# Side-chain replacements in a minibinder against a copper-transporting P-type ATPase

The target is a bacterial copper-transporting P-type ATPase.

Target sequence, possibly a single domain: MKKELMIEGMMCQNCVKHVTHALEGISGASHVQVSLENKKATVEVPESVTDETLKAAVTEAGYKVTEIIPHEG

Starting binder: PSHKTFKELLKEFKAERKEFRKLIKKVEKYKNLSEEQREILKWAKRFYRQARNNVDSWSFDRLERQLRYLEDYIEDLEEILKELQ

Here is the predicted structure of the unmutated complex.
Amino acid sequence: MKKELMIEGMMCQNCVKHVTHALEGISGASHVQVSLENKKATVEVPESVTDETLKAAVTEAGYKVTEIIPHEG
Amino acid sequence: PSHKTFKELLKEFKAERKEFRKLIKKVEKYKNLSEEQREILKWAKRFYRQARNNVDSWSFDRLERQLRYLEDYIEDLEEILKELQ
């Protein structure tokens, strides 16, 4: 399943690095793409990965997720 | 990369967290930070506040992730200091 996360506070390339590492650390995650310009990230995850898990990973890295939108990849 | 016990990781995390706090304080003393440097400092401080409490109750996996994140922030602050010095 493809998910899109809207992330507050991504203002620099270091921020992109942090969010990328957080999402890549989720078991089964693939195709992580983080857009600094659009302040969002996309990731493919197994159906067993909840929005709560996605939000928690990014929050643990110190960033705020404002919205998670399911996408039909 | 060796496999570490929970106690060994916790000790390492707490030691690096102490160094991280010192780096934050060093960067905070500069009044002429760029907009990008100020944003990096802002997120480093937010991460520090999240990582200073309840660390002993974290799972092993969470502690490993948090240590990796902590080291990423340390690198960011060290780079800022090199730019300012």
């Amino acid at each position: 399943m493809k998910k899109e996360l809207m992330i507050e506070g991504m203002m620099c390339q270091n921020c992109v690095k942090h969010v990328t590492h957080a999402l890549e650390g989720i078991s089964g995650a693939s195709h992580v793409q983080v857009s600094l310009e659009n302040k969002k990230a996309t990731v493919e995850v197994p159906e067993s990965v909840t929005d709560e898990t996605l939000k928690a990973a990014v929050t643990e890295a110190g960033y705020k997720v404002t919205e998670i939108i399911p996408h039909e990849g | 990369p060796s496999h570490k016990t929970f106690k060994e990781l916790l000790k390492e995390f707490k030691a690096e967290r102490k160094e991280f706090r010192k780096l934050i304080k060093k960067v905070e003393k500069y009044k002429n930070l760029s907009e990008e440097q100020r944003e990096i400092l802002k997120w480093a401080k937010r991460f520090y506040r999240q990582a200073r409490n309840n660390v002993d109750s974290w799972s092993f996996d969470r502690l490993e992730r948090q240590l990796r994140y902590l080291e990423d922030y340390i690198e960011d602050l060290e780079e800022i200091l090199k730019e300012l010095q």

All structures and binding outcomes here come from computation, and none has been measured.

## Trial 1: Lys7→Arg/Gln66→Leu/Tyr73→Phe

Lys7→Arg/Gln66→Leu/Tyr73→Phe comes out about level with the starting design in the prediction and is not kept. On the binder's third helix, Gln66 and Tyr73 hydrogen-bond to the target backbone at Glu60 and Ala61, respectively. The new side chains cannot make these bonds: Leu66 rests against target Glu60, and Phe73 against target His18 and Tyr63. Binder Arg62 also loses its packing against Glu60, while position 7, on the first helix, stays out of the interface. Nonpolar contact may make up for the lost bonds.

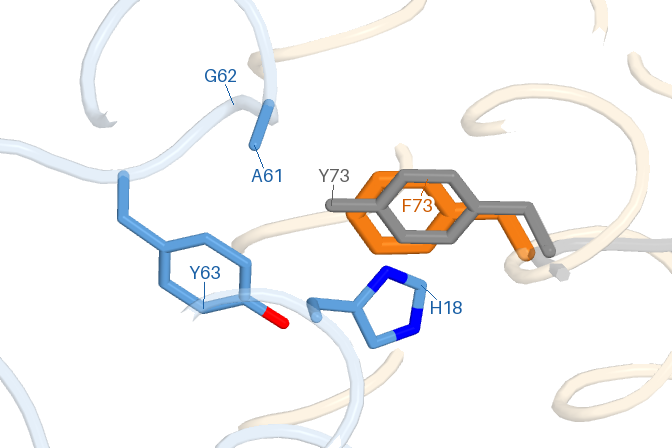
Tyr73→Phe with target His18, Ala61, Gly62 and Tyr63, showing the old side chain in gray, the new one in orange and target residues in blue. In every panel, a dashed line is a polar contact in that particular model; the discussion ignores those that don't recur across predictions.

## Trial 2: Ile40→Val/Phe47→Met/Tyr69→Phe

With Ile40→Val/Phe47→Met/Tyr69→Phe, the binder underperforms the starting design in silico. Beforehand, Ile40 and Phe47 on the second helix touch target Asn14 and Ala61, respectively, and Tyr69 on the third lies against target Ala22, Glu60 and Ala61. The variant cannot be placed reliably on the target, so its contacts are unknown. Losing a methyl group, a rigid ring and a hydroxyl together may loosen the fit, and none of the replacements is kept.

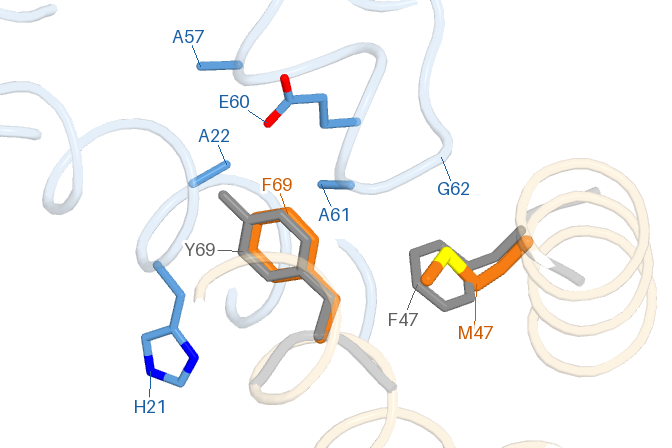
Tyr69→Phe and Phe47→Met, with target residues including His21, Ala22, Glu60 and Ala61.

## Trial 3: Lys4→Leu/Arg68→Phe/Asp72→Gly

Lys4→Leu/Arg68→Phe/Asp72→Gly comes out far ahead of the starting design in the prediction and becomes the best design so far. On the third helix, Arg68 only grazes target His21 and Gly25, whereas Phe68 lies against Lys17, His18 and His21 of a target helix. Asp72 contacts those same three residues, hydrogen-bonding to His21; Gly72 instead bonds through its own backbone to target Asn14. Loop position 4 makes no lasting contact in either form.

Other contacts shift too. Binder Trp43 reaches target Lys64, and binder Tyr69 leaves target Ala22 while gaining packing and a hydrogen bond from its backbone with His18. Binder Ile40 loses target Asn14, and binder Asp76 loses its salt bridge to target Lys17. Removing the aspartate side chain plausibly lets the helices settle together while the new ring covers the histidines, though the replacements are not tested separately.

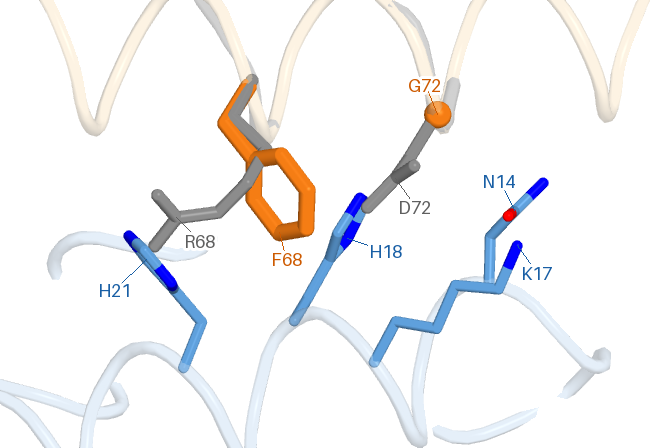
Asp72→Gly and Arg68→Phe with target Asn14, Lys17, His18 and His21, the old binder superimposed on the new pose.

## Trial 4: Ala44→Asn/Asn54→Gly

Ala44→Asn/Asn54→Gly outperforms the best design so far in silico, and both replacements are carried forward. Neither position 44 in the second helix nor position 54 in a loop engages the target consistently, before or after, so contacts do not explain the gain. Glycine might ease the turn between helices.

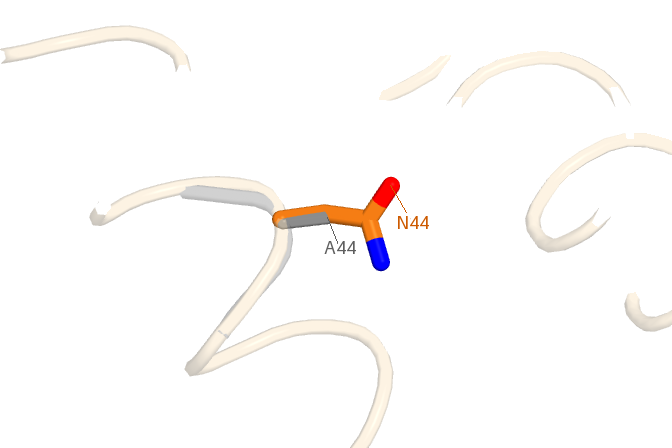
Ala44→Asn, with no target residue near enough to draw.

## Trial 5: Gln50→Tyr/Arg62→Lys/Phe68→Tyr

The prediction puts Gln50→Tyr/Arg62→Lys/Phe68→Tyr far behind the best design so far. Gln50, on the second helix, hydrogen-bonds to the backbone of target Thr59, while Tyr50 finds no regular partner. On the third helix, Lys62 still touches target Glu60 but lacks the arginine's salt bridge, despite having the same charge. Tyr68 keeps target His18 and His21 but loses Lys17. Any of these losses, or difficulty accommodating the tyrosines, could contribute.

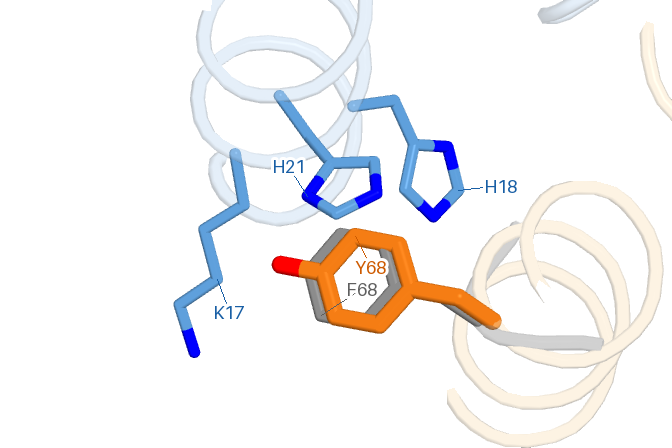
Phe68→Tyr beside target Lys17, His18 and His21.

## Trial 6: Trp43→Ser/Tyr69→Leu

Trp43→Ser/Tyr69→Leu underperforms the best design so far by a wide margin in silico. Trp43, on the second helix, spans target Glu8, Gly9, Tyr63 and Lys64. Binder Tyr69 bridges two target helices, touching His18 and His21 on one and Glu60 and Ala61 on the other. No dependable arrangement emerges for the variant, but serine and leucine probably cannot cover the surface these broad rings occupy.

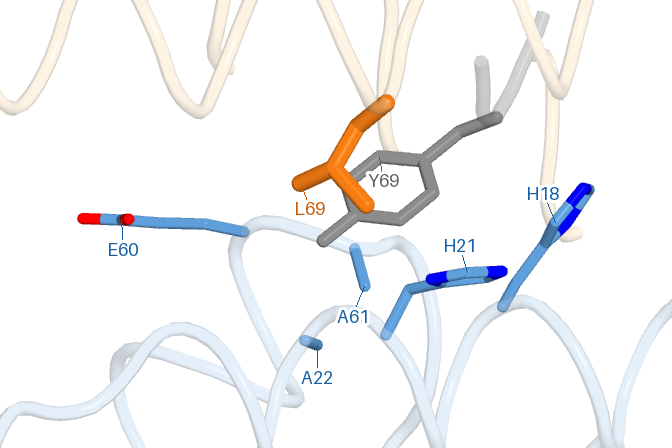
Tyr69→Leu among target His18, His21, Ala22, Glu60 and Ala61.

## Trial 7: Arg62→Phe/Tyr73→Thr

After Arg62→Phe/Tyr73→Thr, the binder comes out far behind the best design so far in the prediction. Phenylalanine cannot reproduce Arg62's salt bridge to target Glu60. Tyr73 touches target His18 and hydrogen-bonds to Tyr63 and the Ala61 backbone, a reach that the short, branched threonine probably lacks. These explanations rest on the old contacts, since the variant's placement is uncertain.

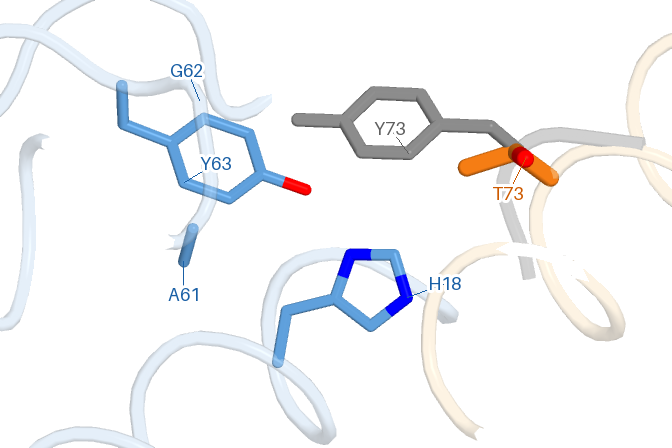
Tyr73→Thr with target His18, Ala61, Gly62 and Tyr63, the variant overlaid on the earlier design's pose.

## Trial 8: Arg65→His/Gln66→Tyr/Gly72→Asn

In silico, Arg65→His/Gln66→Tyr/Gly72→Asn greatly underperforms the best design so far. All three positions lie on the third helix. Arg65 touches target His21 and forms a salt bridge with Glu60, Gln66 bonds to the Glu60 backbone, and Gly72 bonds to target Asn14. The new complex is too uncertain to read. Histidine, shorter and mostly neutral, is unlikely to keep the salt bridge, and added bulk at 66 or 72 may crowd the interface.

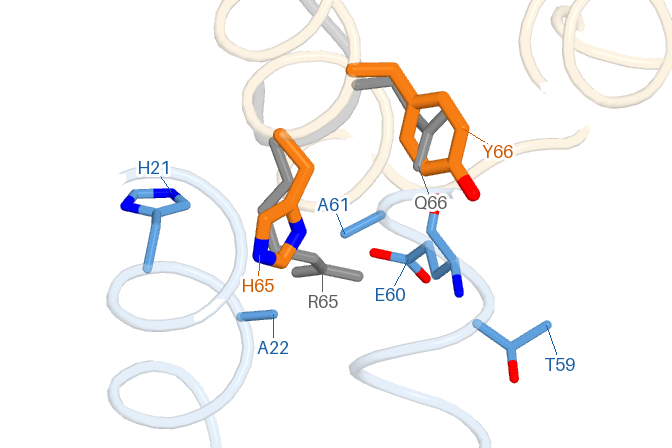
Arg65→His and Gln66→Tyr near target His21, Thr59, Glu60 and Ala61, the variant overlaid on the earlier design's pose.

## Trial 9: Leu33→Lys/Glu36→Phe/Ala51→Ile

Leu33→Lys/Glu36→Phe/Ala51→Ile comes out ahead of the best design so far in the prediction, and all three replacements are carried forward. On the second helix, Glu36 only brushes target Met11, while Phe36 settles against it. An aromatic ring suits methionine's nonpolar, sulfur-containing side chain better than a carboxylate does, which may contribute. Positions 33, in a loop, and 51, on the second helix, have no persistent target contact, but indirect effects cannot be excluded.

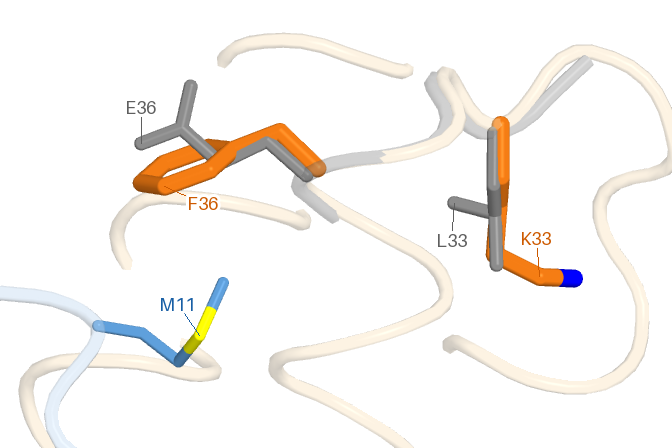
Glu36→Phe and Leu33→Lys, shown with target Met11.

## Trial 10: Phe47→Val/Arg65→Lys

Phe47→Val/Arg65→Lys falls far behind the best design so far in the prediction. Binder Phe47 covers target Ala61, and binder Arg65 pairs with target Glu60; the variant yields no trustworthy placement. Valine may be too short to reach the alanine. Lysine keeps the positive charge but lacks arginine's flat, forked end group, which may matter for holding the glutamate.

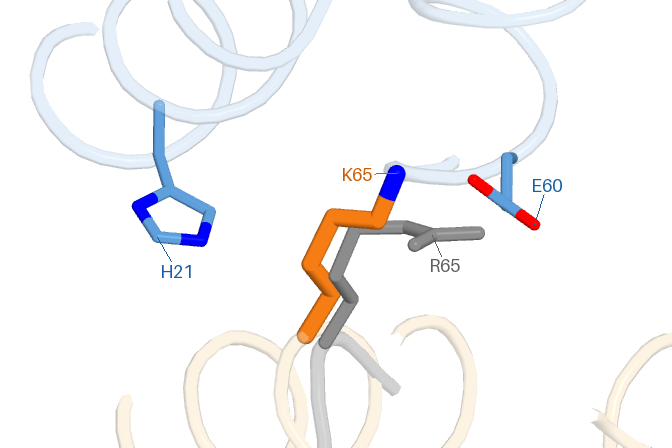
Arg65→Lys with target His21 and Glu60.

## Trial 11: Ser2→Asn/Glu19→Arg/Gln50→Leu

Ser2→Asn/Glu19→Arg/Gln50→Leu roughly matches the best design so far in silico and is not adopted. Gln50 hydrogen-bonds to the target backbone at Thr59 and Glu60, whereas Leu50 only skims those residues and Gly62. Binder positions 2, in a loop, and 19, on the first helix, stay out of the interface. The glutamine's bonds therefore appear dispensable, perhaps because they only replace bonds to water.

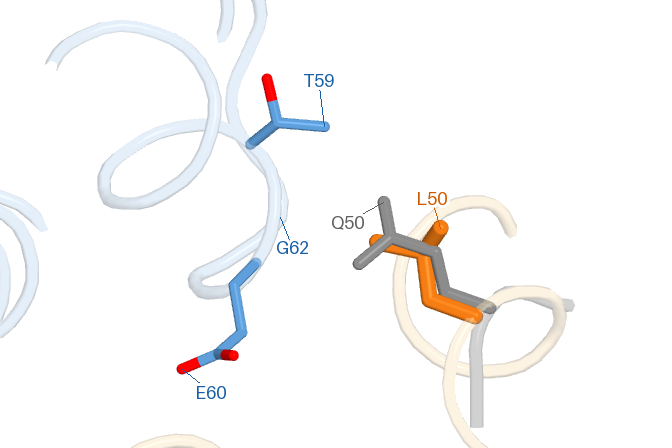
Gln50→Leu near target Thr59, Glu60 and Gly62.

## Trial 12: Lys7→Arg/Gln50→Leu/Arg52→Glu

The prediction leaves Lys7→Arg/Gln50→Leu/Arg52→Glu about even with the best design so far, which stands. Leu50 again trades the bonds to the target backbone for marginal contact. Neither position 7 nor position 52, on the second helix, holds a target contact, which may be why even a charge reversal at 52 is tolerated.

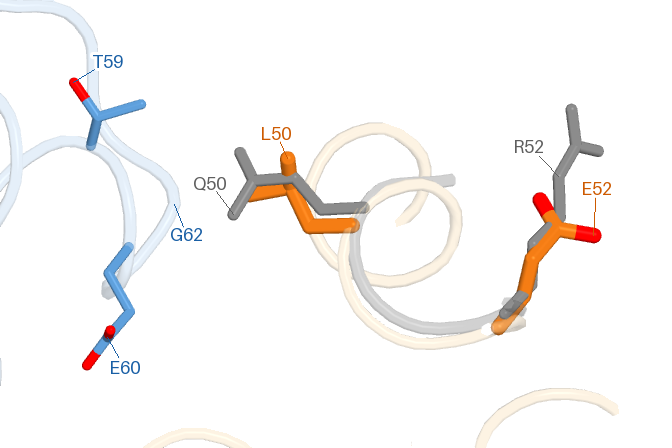
Gln50→Leu and Arg52→Glu, with target Thr59, Glu60 and Gly62.

## Trial 13: Gln50→Arg/Phe68→Arg/Tyr73→Arg

Gln50→Arg/Phe68→Arg/Tyr73→Arg heavily underperforms the best design so far in silico. Arg50 touches target Thr59 without the glutamine's hydrogen bonds. Arg68 contacts and bonds to target His21 but gives up Lys17 and His18. Arg73 also leaves His18, keeps the bond to target Tyr63 while leaning on that residue, and bonds to the backbone of Gly62 instead of Ala61. The backbone of binder Tyr69 loses its bond to His18 as well, so uncovering this histidine is a plausible cause.

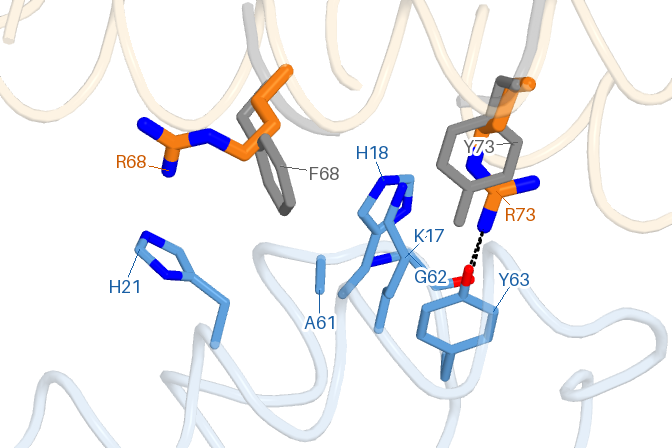
Tyr73→Arg and Phe68→Arg with target Lys17, His18, His21, Ala61, Gly62 and Tyr63.

## Trial 14: Arg46→Val/Glu75→Asn

With Arg46→Val/Glu75→Asn, the binder comes out behind the best design so far in the prediction. Arg46, on the second helix, lightly touches target Gly62, Tyr63 and Lys64, and Val46 brushes only Gly62. On the third helix, Glu75 hydrogen-bonds to target Asn14, which the shorter Asn75 scarcely reaches. The lost bond or valine's weaker preference for helices could account for the drop.

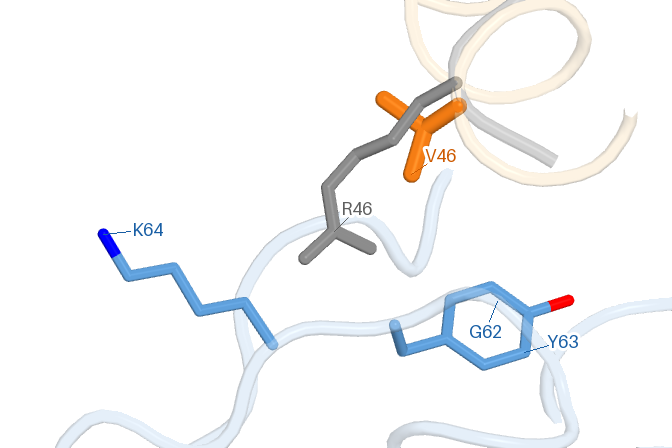
Arg46→Val beside target Gly62, Tyr63 and Lys64.

## Trial 15: Arg62→Asn/Gln66→His/Gly72→Tyr

Arg62→Asn/Gln66→His/Gly72→Tyr lands far behind the best design so far in the prediction. Arg62 and Gln66 both hold target Glu60, by a salt bridge and a bond to its backbone, while the Gly72 backbone bonds to target Asn14. The variant's contacts cannot be assigned with confidence. Neutral asparagine cannot form the salt bridge, and a large ring at 72 probably obstructs the close approach that glycine allows.

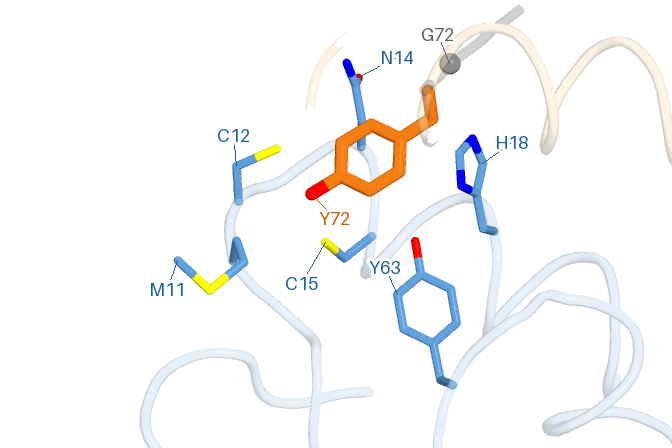
Gly72→Tyr with target Met11, Cys12, Asn14, Cys15, His18 and Tyr63.

## Trial 16: Lys25→Arg/Gln50→Leu

Lys25→Arg/Gln50→Leu performs much like the best design so far in silico and is not kept. Position 25, on the first helix, has no stable target partner as either residue. Leu50 makes only glancing contact with target Thr59, Glu60 and Gly62, again suggesting that the glutamine's bonds add little.

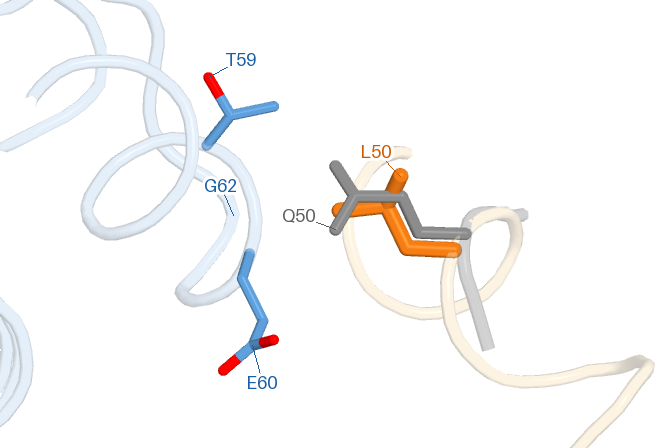
Gln50→Leu alongside target Thr59, Glu60 and Gly62.

## Trial 17: Trp43→Phe/Gln50→Leu/Tyr73→Arg

In the prediction, Trp43→Phe/Gln50→Leu/Tyr73→Arg is roughly on par with the best design so far, which is retained. Phe43 keeps target Glu8 and Gly9 and exchanges Tyr63 and Lys64 for Met11. Arg73 loses target His18 but preserves the tyrosine's bonds to Tyr63 and the Ala61 backbone, and also rests against Tyr63. Leu50 remains marginal, and binder Phe47 gains target Gly62.

A smaller ring thus seems adequate at 43. Since Arg73 is tolerated here, the drop in trial 13 more likely involves Arg68, Arg50 or the arginines in combination.

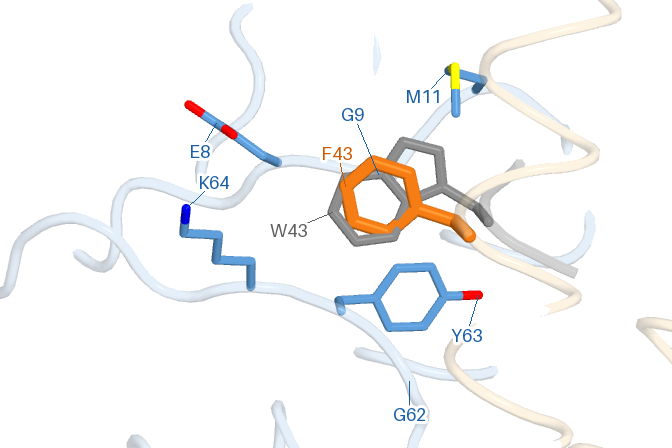
Trp43→Phe with target Glu8, Gly9, Met11, Gly62, Tyr63 and Lys64.

## Trial 18: Lys26→Glu/Gln50→Leu

Lys26→Glu/Gln50→Leu essentially ties with the best design so far in silico and is not adopted. The charge reversal at 26, on the first helix, lies outside the interface. Leu50 again gives up the bonds to target Thr59 and Glu60, and binder Phe36 picks up target Cys12, with no evident net benefit.

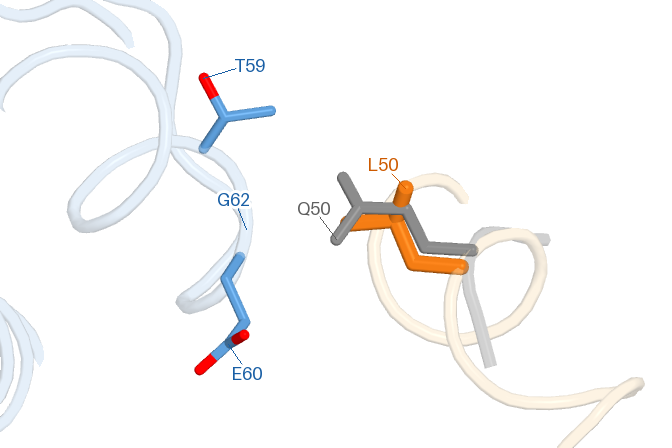
Gln50→Leu, drawn with target Thr59, Glu60 and Gly62.

## The final design

The best design overall comes from trial 9 and far outperforms the starting design in silico, with a confidently predicted interface. It combines Lys4→Leu/Arg68→Phe/Asp72→Gly, Ala44→Asn/Asn54→Gly and Leu33→Lys/Glu36→Phe/Ala51→Ile.

Final sequence: PSHLTFKELLKEFKAERKEFRKLIKKVEKYKNKSEFQREILKWNKRFYRQIRNGVDSWSFDRLERQLFYLEGYIEDLEEILKELQ

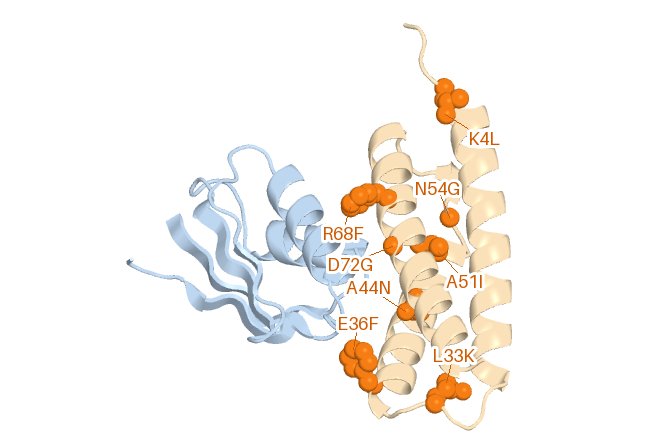
The whole final complex, with the target in pale blue, the binder in pale orange and side chains that differ from the start as orange spheres.

## What this target wants from a binder

The predictions favor aromatic coverage from the binder's second and third helices, although each preference is inferred from grouped replacements. On the third helix, Phe68 and Tyr69 cover the region around target His18 and His21, while Gly72 leaves room for a close backbone approach to target Asn14. On the second, Phe36 joins Glu39 and Ile40 around target Met11, tryptophan or phenylalanine at 43 covers target Glu8 and Gly9, and Phe47 covers target Ala61.

The favored polar residues are arginines at 62 and 65 for target Glu60, and Glu75 and Asp76 for target Asn14. Position 73 appears to need a large side chain: tyrosine, phenylalanine and arginine each serve in at least one setting. Leucine is tolerated at 50 and, in the starting design, at 66.

The predictions disfavor combinations that put a side chain back at 72, replace the rings at 47, 68 or 69, shrink 43 or 73 to a small residue, or exchange the arginines at 62 or 65, even for lysine. Shortening Arg46 and Glu75 together is also disfavored, though less strongly.